Nanobody substitutions against a putative archaeal metallopeptidase

The target is an archaeal protein annotated as containing a putative phage metallopeptidase domain, and the chain used here may be just one domain of it. The binder is a nanobody of 117 residues.

Target sequence: MVKYVEAEDVCCLINVIVHFLHDNFKHIDLNRIKCFRSIGSKSYAYARIHGLPRIWIKALGIKPMYIVEVLSERYDPLNIEDKIQVLIHELLHIPYRFSGGLRPHGKYVNKKTIHKLYGLFVERGGLEFLLRDKHCI

Starting nanobody: QVQLQESGGGLVQPGGSLRLSCAASGSTGSIYSAGWYRQAPGKQREPVAISPTGSFTLYAEPVKGRFTISRDNAQNKVYLQMNSLKPEDTAVYYCWLLLEDEPDYSWGQGTQVTVSS

Predicted structure:
Amino acid sequence: MVKYVEAEDVCCLINVIVHFLHDNFKHIDLNRIKCFRSIGSKSYAYARIHGLPRIWIKALGIKPMYIVEVLSERYDPLNIEDKIQVLIHELLHIPYRFSGGLRPHGKYVNKKTIHKLYGLFVERGGLEFLLRDKHCI
Amino acid sequence: QVQLQESGGGLVQPGGSLRLSCAASGSTGSIYSAGWYRQAPGKQREPVAISPTGSFTLYAEPVKGRFTISRDNAQNKVYLQMNSLKPEDTAVYYCWLLLEDEPDYSWGQGTQVTVSS
Repeated sequence: MVKYVEAEDVCCLINVIVHFLHDNFKHIDLNRIKCFRSIGSKSYAYARIHGLPRIWIKALGIKPMYIVEVLSERYDPLNIEDKIQVLIHELLHIPYRFSGGLRPHGKYVNKKTIHKLYGLFVERGGLEFLLRDKHCI
Repeated sequence: QVQLQESGGGLVQPGGSLRLSCAASGSTGSIYSAGWYRQAPGKQREPVAISPTGSFTLYAEPVKGRFTISRDNAQNKVYLQMNSLKPEDTAVYYCWLLLEDEPDYSWGQGTQVTVSS
């Protein structure tokens, strides 16, 4: 049975990523991102992003939101650099309208874009802020 | 165009306190994200306190427990309360704001903080 627990470390990293990469992620409403860790999943994925279907948004009268799930068995052993890139990947699935839908892989969600953004994050001091000042670890 | 003006810098003795203020003009949007950075002579500009959202803040290790970032959304102002100041806190302090409905973030012009005995 898969168990889900809140992942404050993941949301901490996402907040830092969006701060240092704000020009690429300013459409992301951090107050509408939830972060969970799944334990006992049989998937080999490192993480998943979950949108909220529009019919549920309408039915509940709420604003769109997303869940970033990390899969404990695959994600937790990663070094911080790889964790950051995994999370950048998931954030790239969030469309500009923050609609509750997901962008597919392709023009906007691909390894080249992930590596470019990771490089920019490092250049802007994001990795140093996480490591030297011991945030989110 | 949004313009940011820092204030509250100055000369203070070690152990003293200062409150920096950053006011945005030229916009009616609320503050979405904020931060304070500093640059000491001969060093790179570094983050001191970041507030990616109003409910989430992180501080550089050397200032934890001494500095507090806060917001006044009604006045579109951001503050940095600096207590127990040390000579190593001497720097030009810059605010960084991203306002809702603005296309890009803005930097302030900076305010000098000098801590000397």

The site spans a target helix bearing Cys12, Asn15, His19 and His22, the following loop from Lys26 to Asn31, and a C-terminal stretch including Phe129, Arg132, Asp133 and His135. Numbering is sequential along each chain and follows no antibody scheme. Every structure and effect on binding described here comes from computation, not experiment. Each mutant is built on and compared with the template, meaning the best design so far.

1. Tyr59Lys changes a binder CDR2 residue whose backbone hydrogen-bonds to target His135. With this substitution in place, predicted binding falls sharply. The mutant has no reliable modelled pose. Lysine could make the same backbone bond, so that contact does not explain the loss.

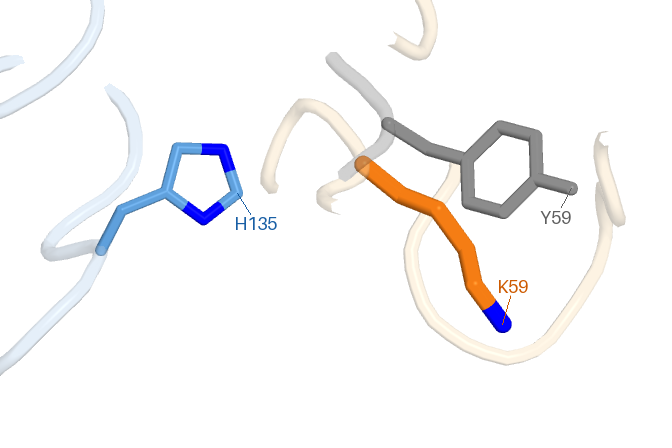
Tyr59Lys beside target His135, with the old side chain gray, the new one orange and target residues blue. In every panel, a dashed line is a polar contact in that particular model; the discussion ignores those that don't recur across predictions.

2. Ile50Leu alters a CDR2 side chain resting against target His19 and Phe129. Taken alone, it is predicted to bind far less tightly than the template. No dependable pose emerges. The two residues are equal in size and similarly hydrophobic, so the fit may depend on isoleucine's branch near the backbone.

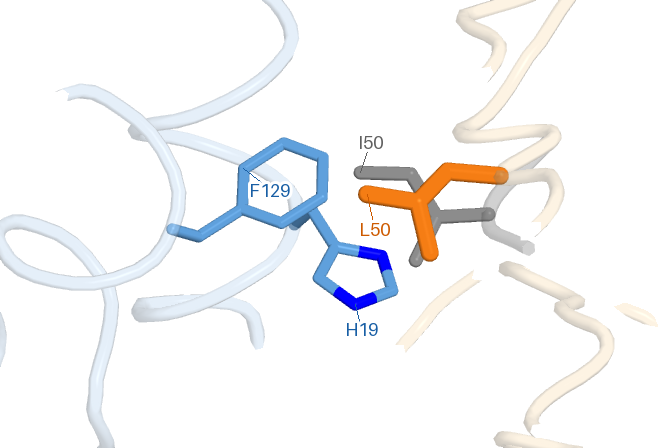
Ile50Leu with target His19 and Phe129.

3. Ser33Lys replaces a small CDR1 residue that only grazes target His19. The mutant is expected to bind much more weakly than the template. It cannot be placed with confidence; a long, charged side chain may be hard to accommodate this close to the target helix.

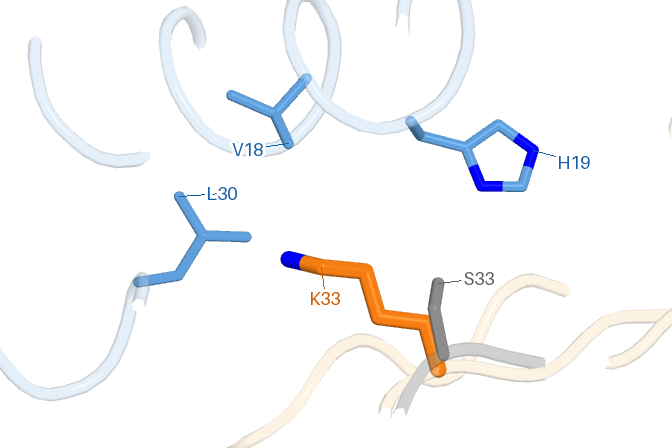
Ser33Lys laid onto the template's pose, with target Val18, His19 and Leu30.

4. Phe56Asp/Leu58Ile/Asp104Tyr changes both CDR2 and CDR3. Binder Phe56 lies against target Cys12 and Asn15, Leu58 meets Cys12, Phe129 and His135, and Asp104 brushes Lys26. The prediction places this mutant far below the template. Its pose is uncertain. Trading a packed aromatic ring for a carboxylate is a plausible cost, but no substitution is isolated.

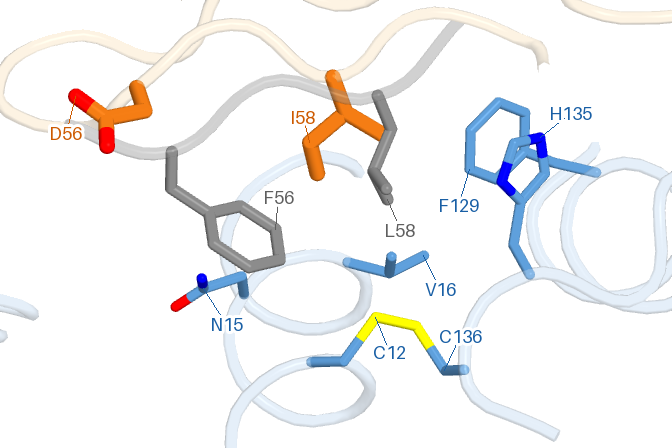
Leu58Ile and Phe56Asp with target Cys12, Asn15, Val16, Phe129, His135 and Cys136.

5. Pro52Glu/Thr53Ser/Tyr105Phe alters binder Pro52, which contacts target Asn15, Thr53, which meets Leu30 and Asn31, and CDR3 Tyr105, which lies on His22. Carrying these, the binder is severely impaired in predicted binding. There is no trustworthy pose to inspect. Glutamate in place of a compact, rigid proline is the most drastic change, though any of the three could contribute.

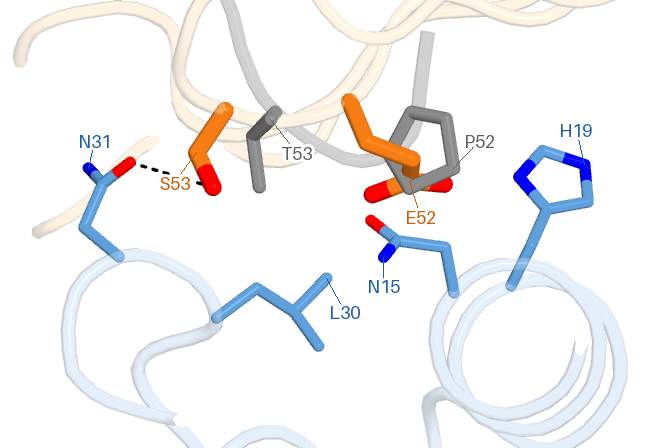
Pro52Glu and Thr53Ser with target Asn15, His19, Leu30 and Asn31.

6. Tyr105Pro replaces the binder ring lying on target His22. With proline in place, predicted binding rises, and this mutant becomes the template. Pro105 still contacts His22. Elsewhere, binder Tyr32 gains packing against target Val18 and Lys26, and Lys64 against His135, while Tyr59 loses its backbone bond to His135 and Glu61 its packing on Asp133. Proline restricts the backbone and may hold CDR3 in a shape that seats the binder better.

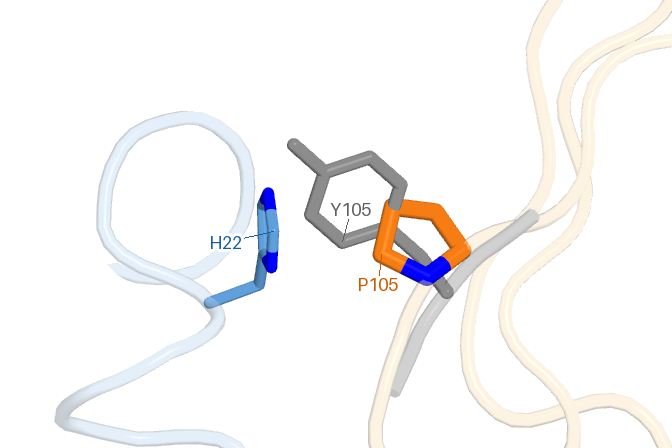
Tyr105Pro beside target His22.

7. Tyr59Phe/Asp101Glu/Pro105Thr changes binder Tyr59, now only skimming target Phe129, Asp133 and His135, Asp101, which grazes Lys26, and Pro105 on His22. This mutant is predicted to bind less tightly than the template. Phe59 regains the backbone bond to His135, but neither Glu101 nor Thr105 holds a steady contact. Binder Tyr32 loses its packing against Val18 and Lys26, and Leu58 leaves Cys12, although Pro52 gains His19 and Glu61 regains Asp133. Removing the proline may undo its benefit, but its effect is not separated from the others.

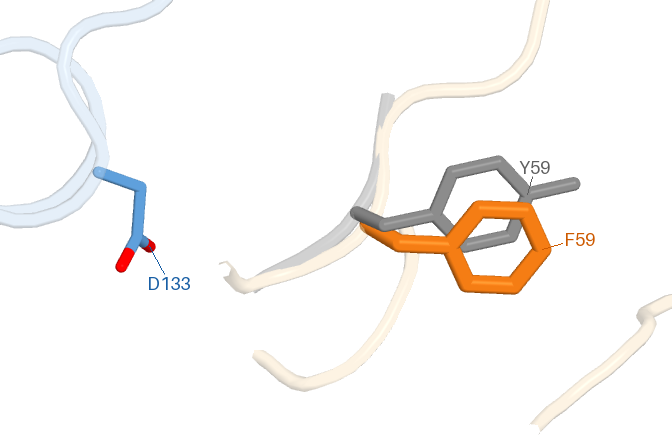
Tyr59Phe near target Asp133.

8. Pro52Gly/Leu58Ile/Tyr59Asp falls entirely in CDR2, where Pro52 meets target Asn15, Leu58 meets Cys12, Phe129 and His135, and Tyr59 makes only glancing contact. The mutant is expected to bind more weakly than the template. Gly52 hardly reaches Asn15, and Ile58 contacts Cys12 and Asn15, giving up Phe129 and His135. Asp59 only brushes His135, and binder Lys64 no longer packs against it. Together the substitutions seem to loosen the hold on the target's C-terminal stretch.

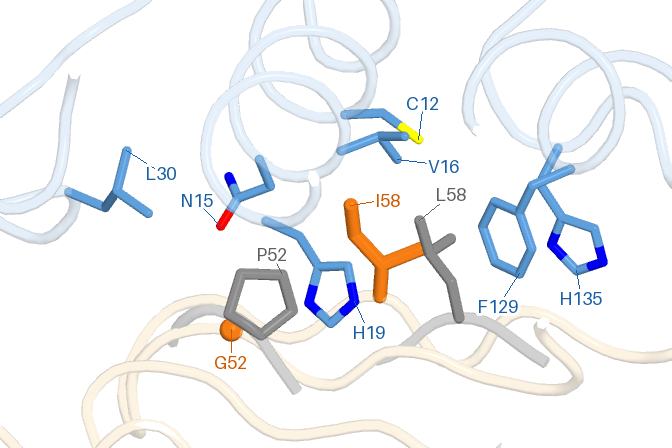
Leu58Ile and Pro52Gly with target Cys12, Asn15, Val16, His19, Leu30, Phe129 and His135.

9. Tyr32Met/Thr53Tyr/Asp101Trp touches all three CDRs. Binder Tyr32 packs against target Val18, Lys26 and Ile28 and hydrogen-bonds to the backbone of Phe25, Lys26 and Ile28; Thr53 rests on Leu30, and Asp101 grazes Lys26. The calculation puts this mutant far below the template. Met32 and Trp101 make no lasting contact, while Tyr53 bonds to the Ile28 backbone and lies against Asp29. Binder Phe56 gains target Glu8, but Leu98 loses His22 and Lys64 loses His135. Methionine has neither tyrosine's ring nor its hydroxyl, a likely cost, though it is not tested alone.

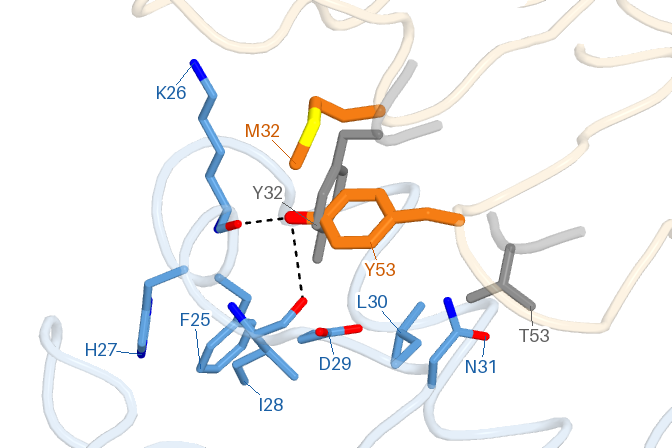
Thr53Tyr and Tyr32Met with the target stretch from Phe25 to Asn31.

10. Asp104Ser changes a CDR3 residue with no steady target contact in the template. Carrying it, the binder is improved in predicted binding and becomes the new template. Ser104 makes no steady contact either, so the contacts do not explain the gain. Removing a negative charge from an acidic loop might favor its bound shape.

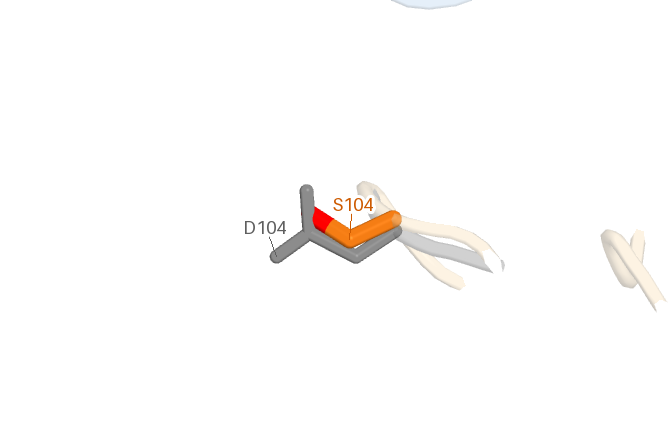
Asp104Ser, with no target residue close enough to be drawn.

11. Tyr32Trp/Thr53Ser/Pro103Ser alters binder Tyr32, which packs against target Val18 and Lys26 and bonds to the Lys26 and Ile28 backbone, Thr53 on Leu30, and Pro103, which skims Lys26. With these in place, predicted binding falls. Trp32 keeps the packing and the Lys26 bond but loses the Ile28 bond. Ser53 still meets Leu30, and Ser103 has no stable contact. The missing bond may matter, as may a more flexible CDR3.

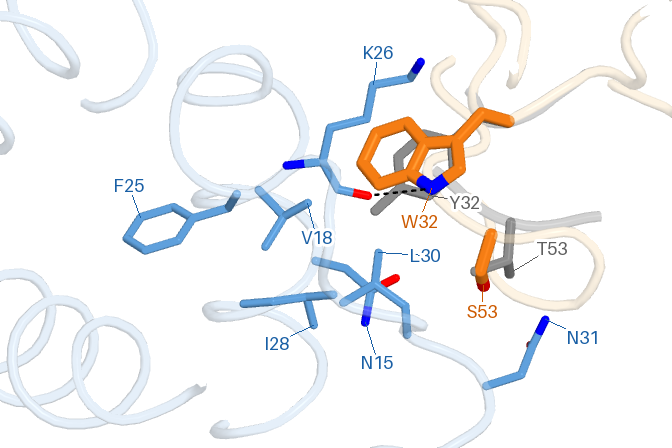
Tyr32Trp and Thr53Ser with target Asn15, Val18, Phe25, Lys26, Ile28, Leu30 and Asn31.

12. Tyr32Trp isolates one of those substitutions, at the binder residue that both packs against the target and bonds to its Lys26 and Ile28 backbone. Taken alone, it is predicted to bind less tightly than the template. Trp32 still lies against Val18 and Lys26, but the backbone bonds disappear. An aromatic ring thus seems insufficient here, with tyrosine's hydroxyl probably supplying the polar attachment to the loop.

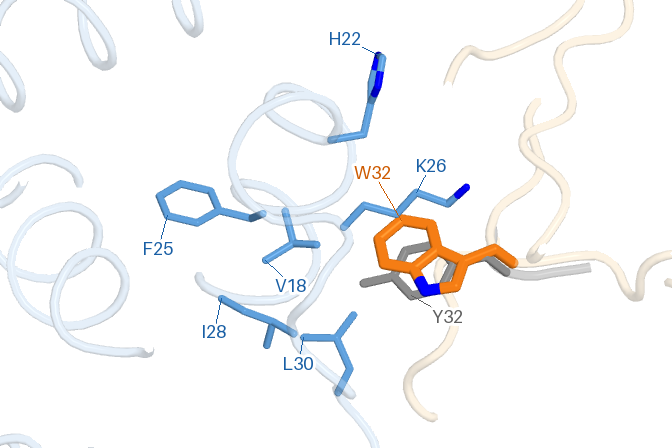
Tyr32Trp with target Val18, His22, Phe25, Lys26, Ile28 and Leu30.

13. Ser33Asn/Gly54Ala/Ser55Thr enlarges three small binder residues. Ser33 grazes target His19, Gly54 has no steady contact, and Ser55 brushes Asn31. The mutant is expected to bind more tightly than the template, and replaces it. Asn33 hydrogen-bonds to His19, Ala54 and Thr55 make no stable contact, and binder Leu99 loses a backbone bond to Lys26. A short, neutral amide may suit the histidine where lysine does not, though the three substitutions share the credit.

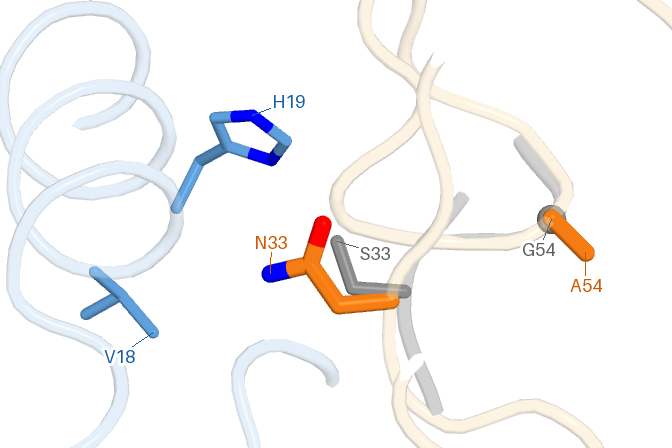
Ser33Asn and Gly54Ala with target Val18 and His19.

14. Pro105Leu replaces the binder proline resting on target His22. Its predicted binding lies far below the template's. Leu105 fails to hold His22, binder Tyr32 loses Val18, and Glu100 loses a backbone bond to Lys26, although Tyr37 gains Phe20. Threonine also loses His22 from this position, which suggests that proline offers a loop geometry that hydrophobic bulk cannot replace.

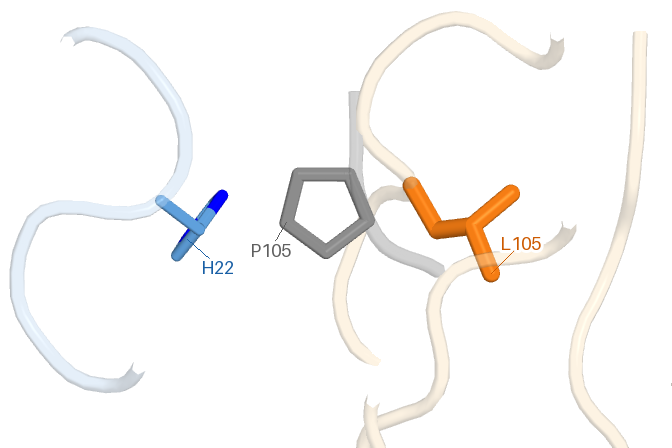
Pro105Leu beside target His22.

15. Leu98Phe enlarges a CDR3 side chain lying against target His22 and Lys26. Carrying it, the binder is greatly impaired in predicted binding. Phe98 keeps both contacts, but binder Tyr32 loses Val18. The ring may push neighboring parts of the interface apart, although the contacts only partly explain so large a drop.

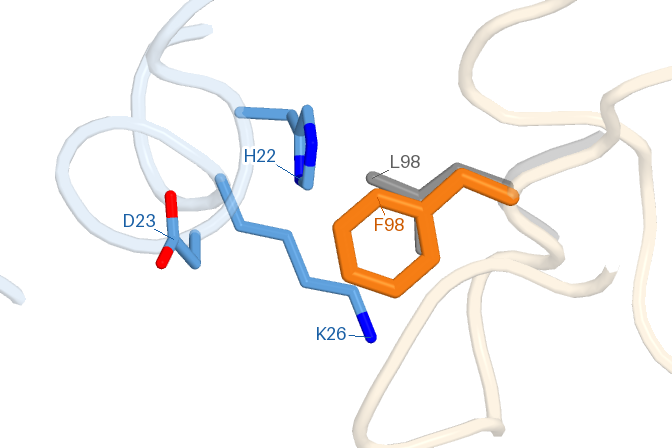
Leu98Phe with target His22, Asp23 and Lys26.

16. Leu98Thr puts a smaller, polar residue at the same binder position against target His22 and Lys26. With threonine in place, predicted binding falls steeply. Thr98 reaches only His22. Binder Tyr32 loses Val18 and Glu100 its backbone bond to Lys26, while Pro52 gains His19. Since larger and smaller replacements both fare badly, leucine's size and shape appear closely matched to this space.

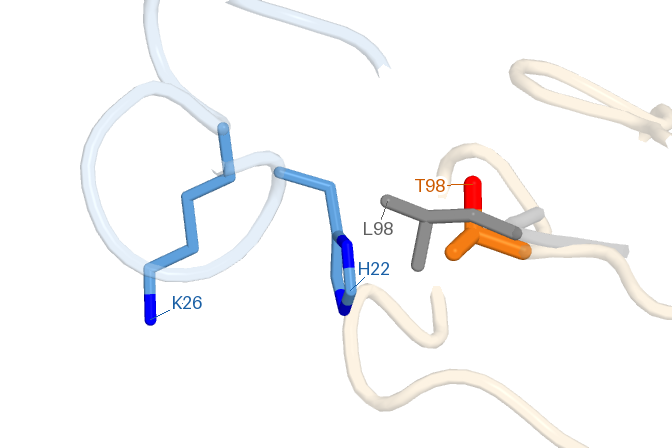
Leu98Thr with target His22 and Lys26.

The best design is mutant 13, which carries Ser33Asn/Gly54Ala/Ser55Thr/Asp104Ser/Tyr105Pro relative to the start. It is predicted to bind far better than the starting nanobody, with a confidently modelled interface.

Final nanobody: QVQLQESGGGLVQPGGSLRLSCAASGSTGSIYNAGWYRQAPGKQREPVAISPTATFTLYAEPVKGRFTISRDNAQNKVYLQMNSLKPEDTAVYYCWLLLEDEPSPSWGQGTQVTVSS

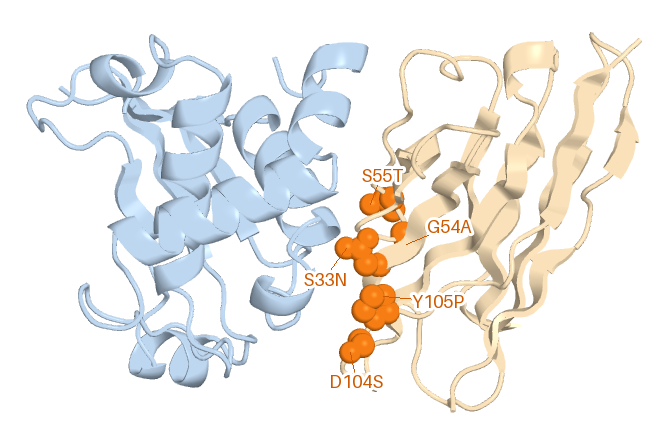
The final complex, with the target pale blue, the binder pale orange and the side chains that differ from the start as orange spheres.

The predictions favor a binder that grips the target helix and its adjoining loop together. For the loop, they favor tyrosine at binder position 32, packing against target Val18 and Lys26 and bonding to the backbone of Phe25, Lys26 and Ile28. Around target His22, they favor a medium aliphatic leucine at 98 and a rigid proline at 105, alongside Trp96, with the backbone of binder Glu100 and Glu102 bonding to Lys26. Target His19 takes hydrogen bonds from binder Asn33 and Tyr37 and nonpolar contact from the branched Ile50. Serine is preferred to aspartate at 104, despite making no steady contact.

Binder Pro52, Thr53, Phe56 and Leu58 cover target Asn15, Leu30, Cys12 and Phe129; they are changed only in combinations, all unfavorable, so their individual needs remain uncertain. Binder Pro47 against Phe20 and Phe129, the Glu46 salt bridge to Arg132 and the Glu61 contact with Asp133 are present in the final model but untested. The predictions argue against lysine at 33 or 59, leucine at 50 or 105, tryptophan at 32, and phenylalanine or threonine at 98.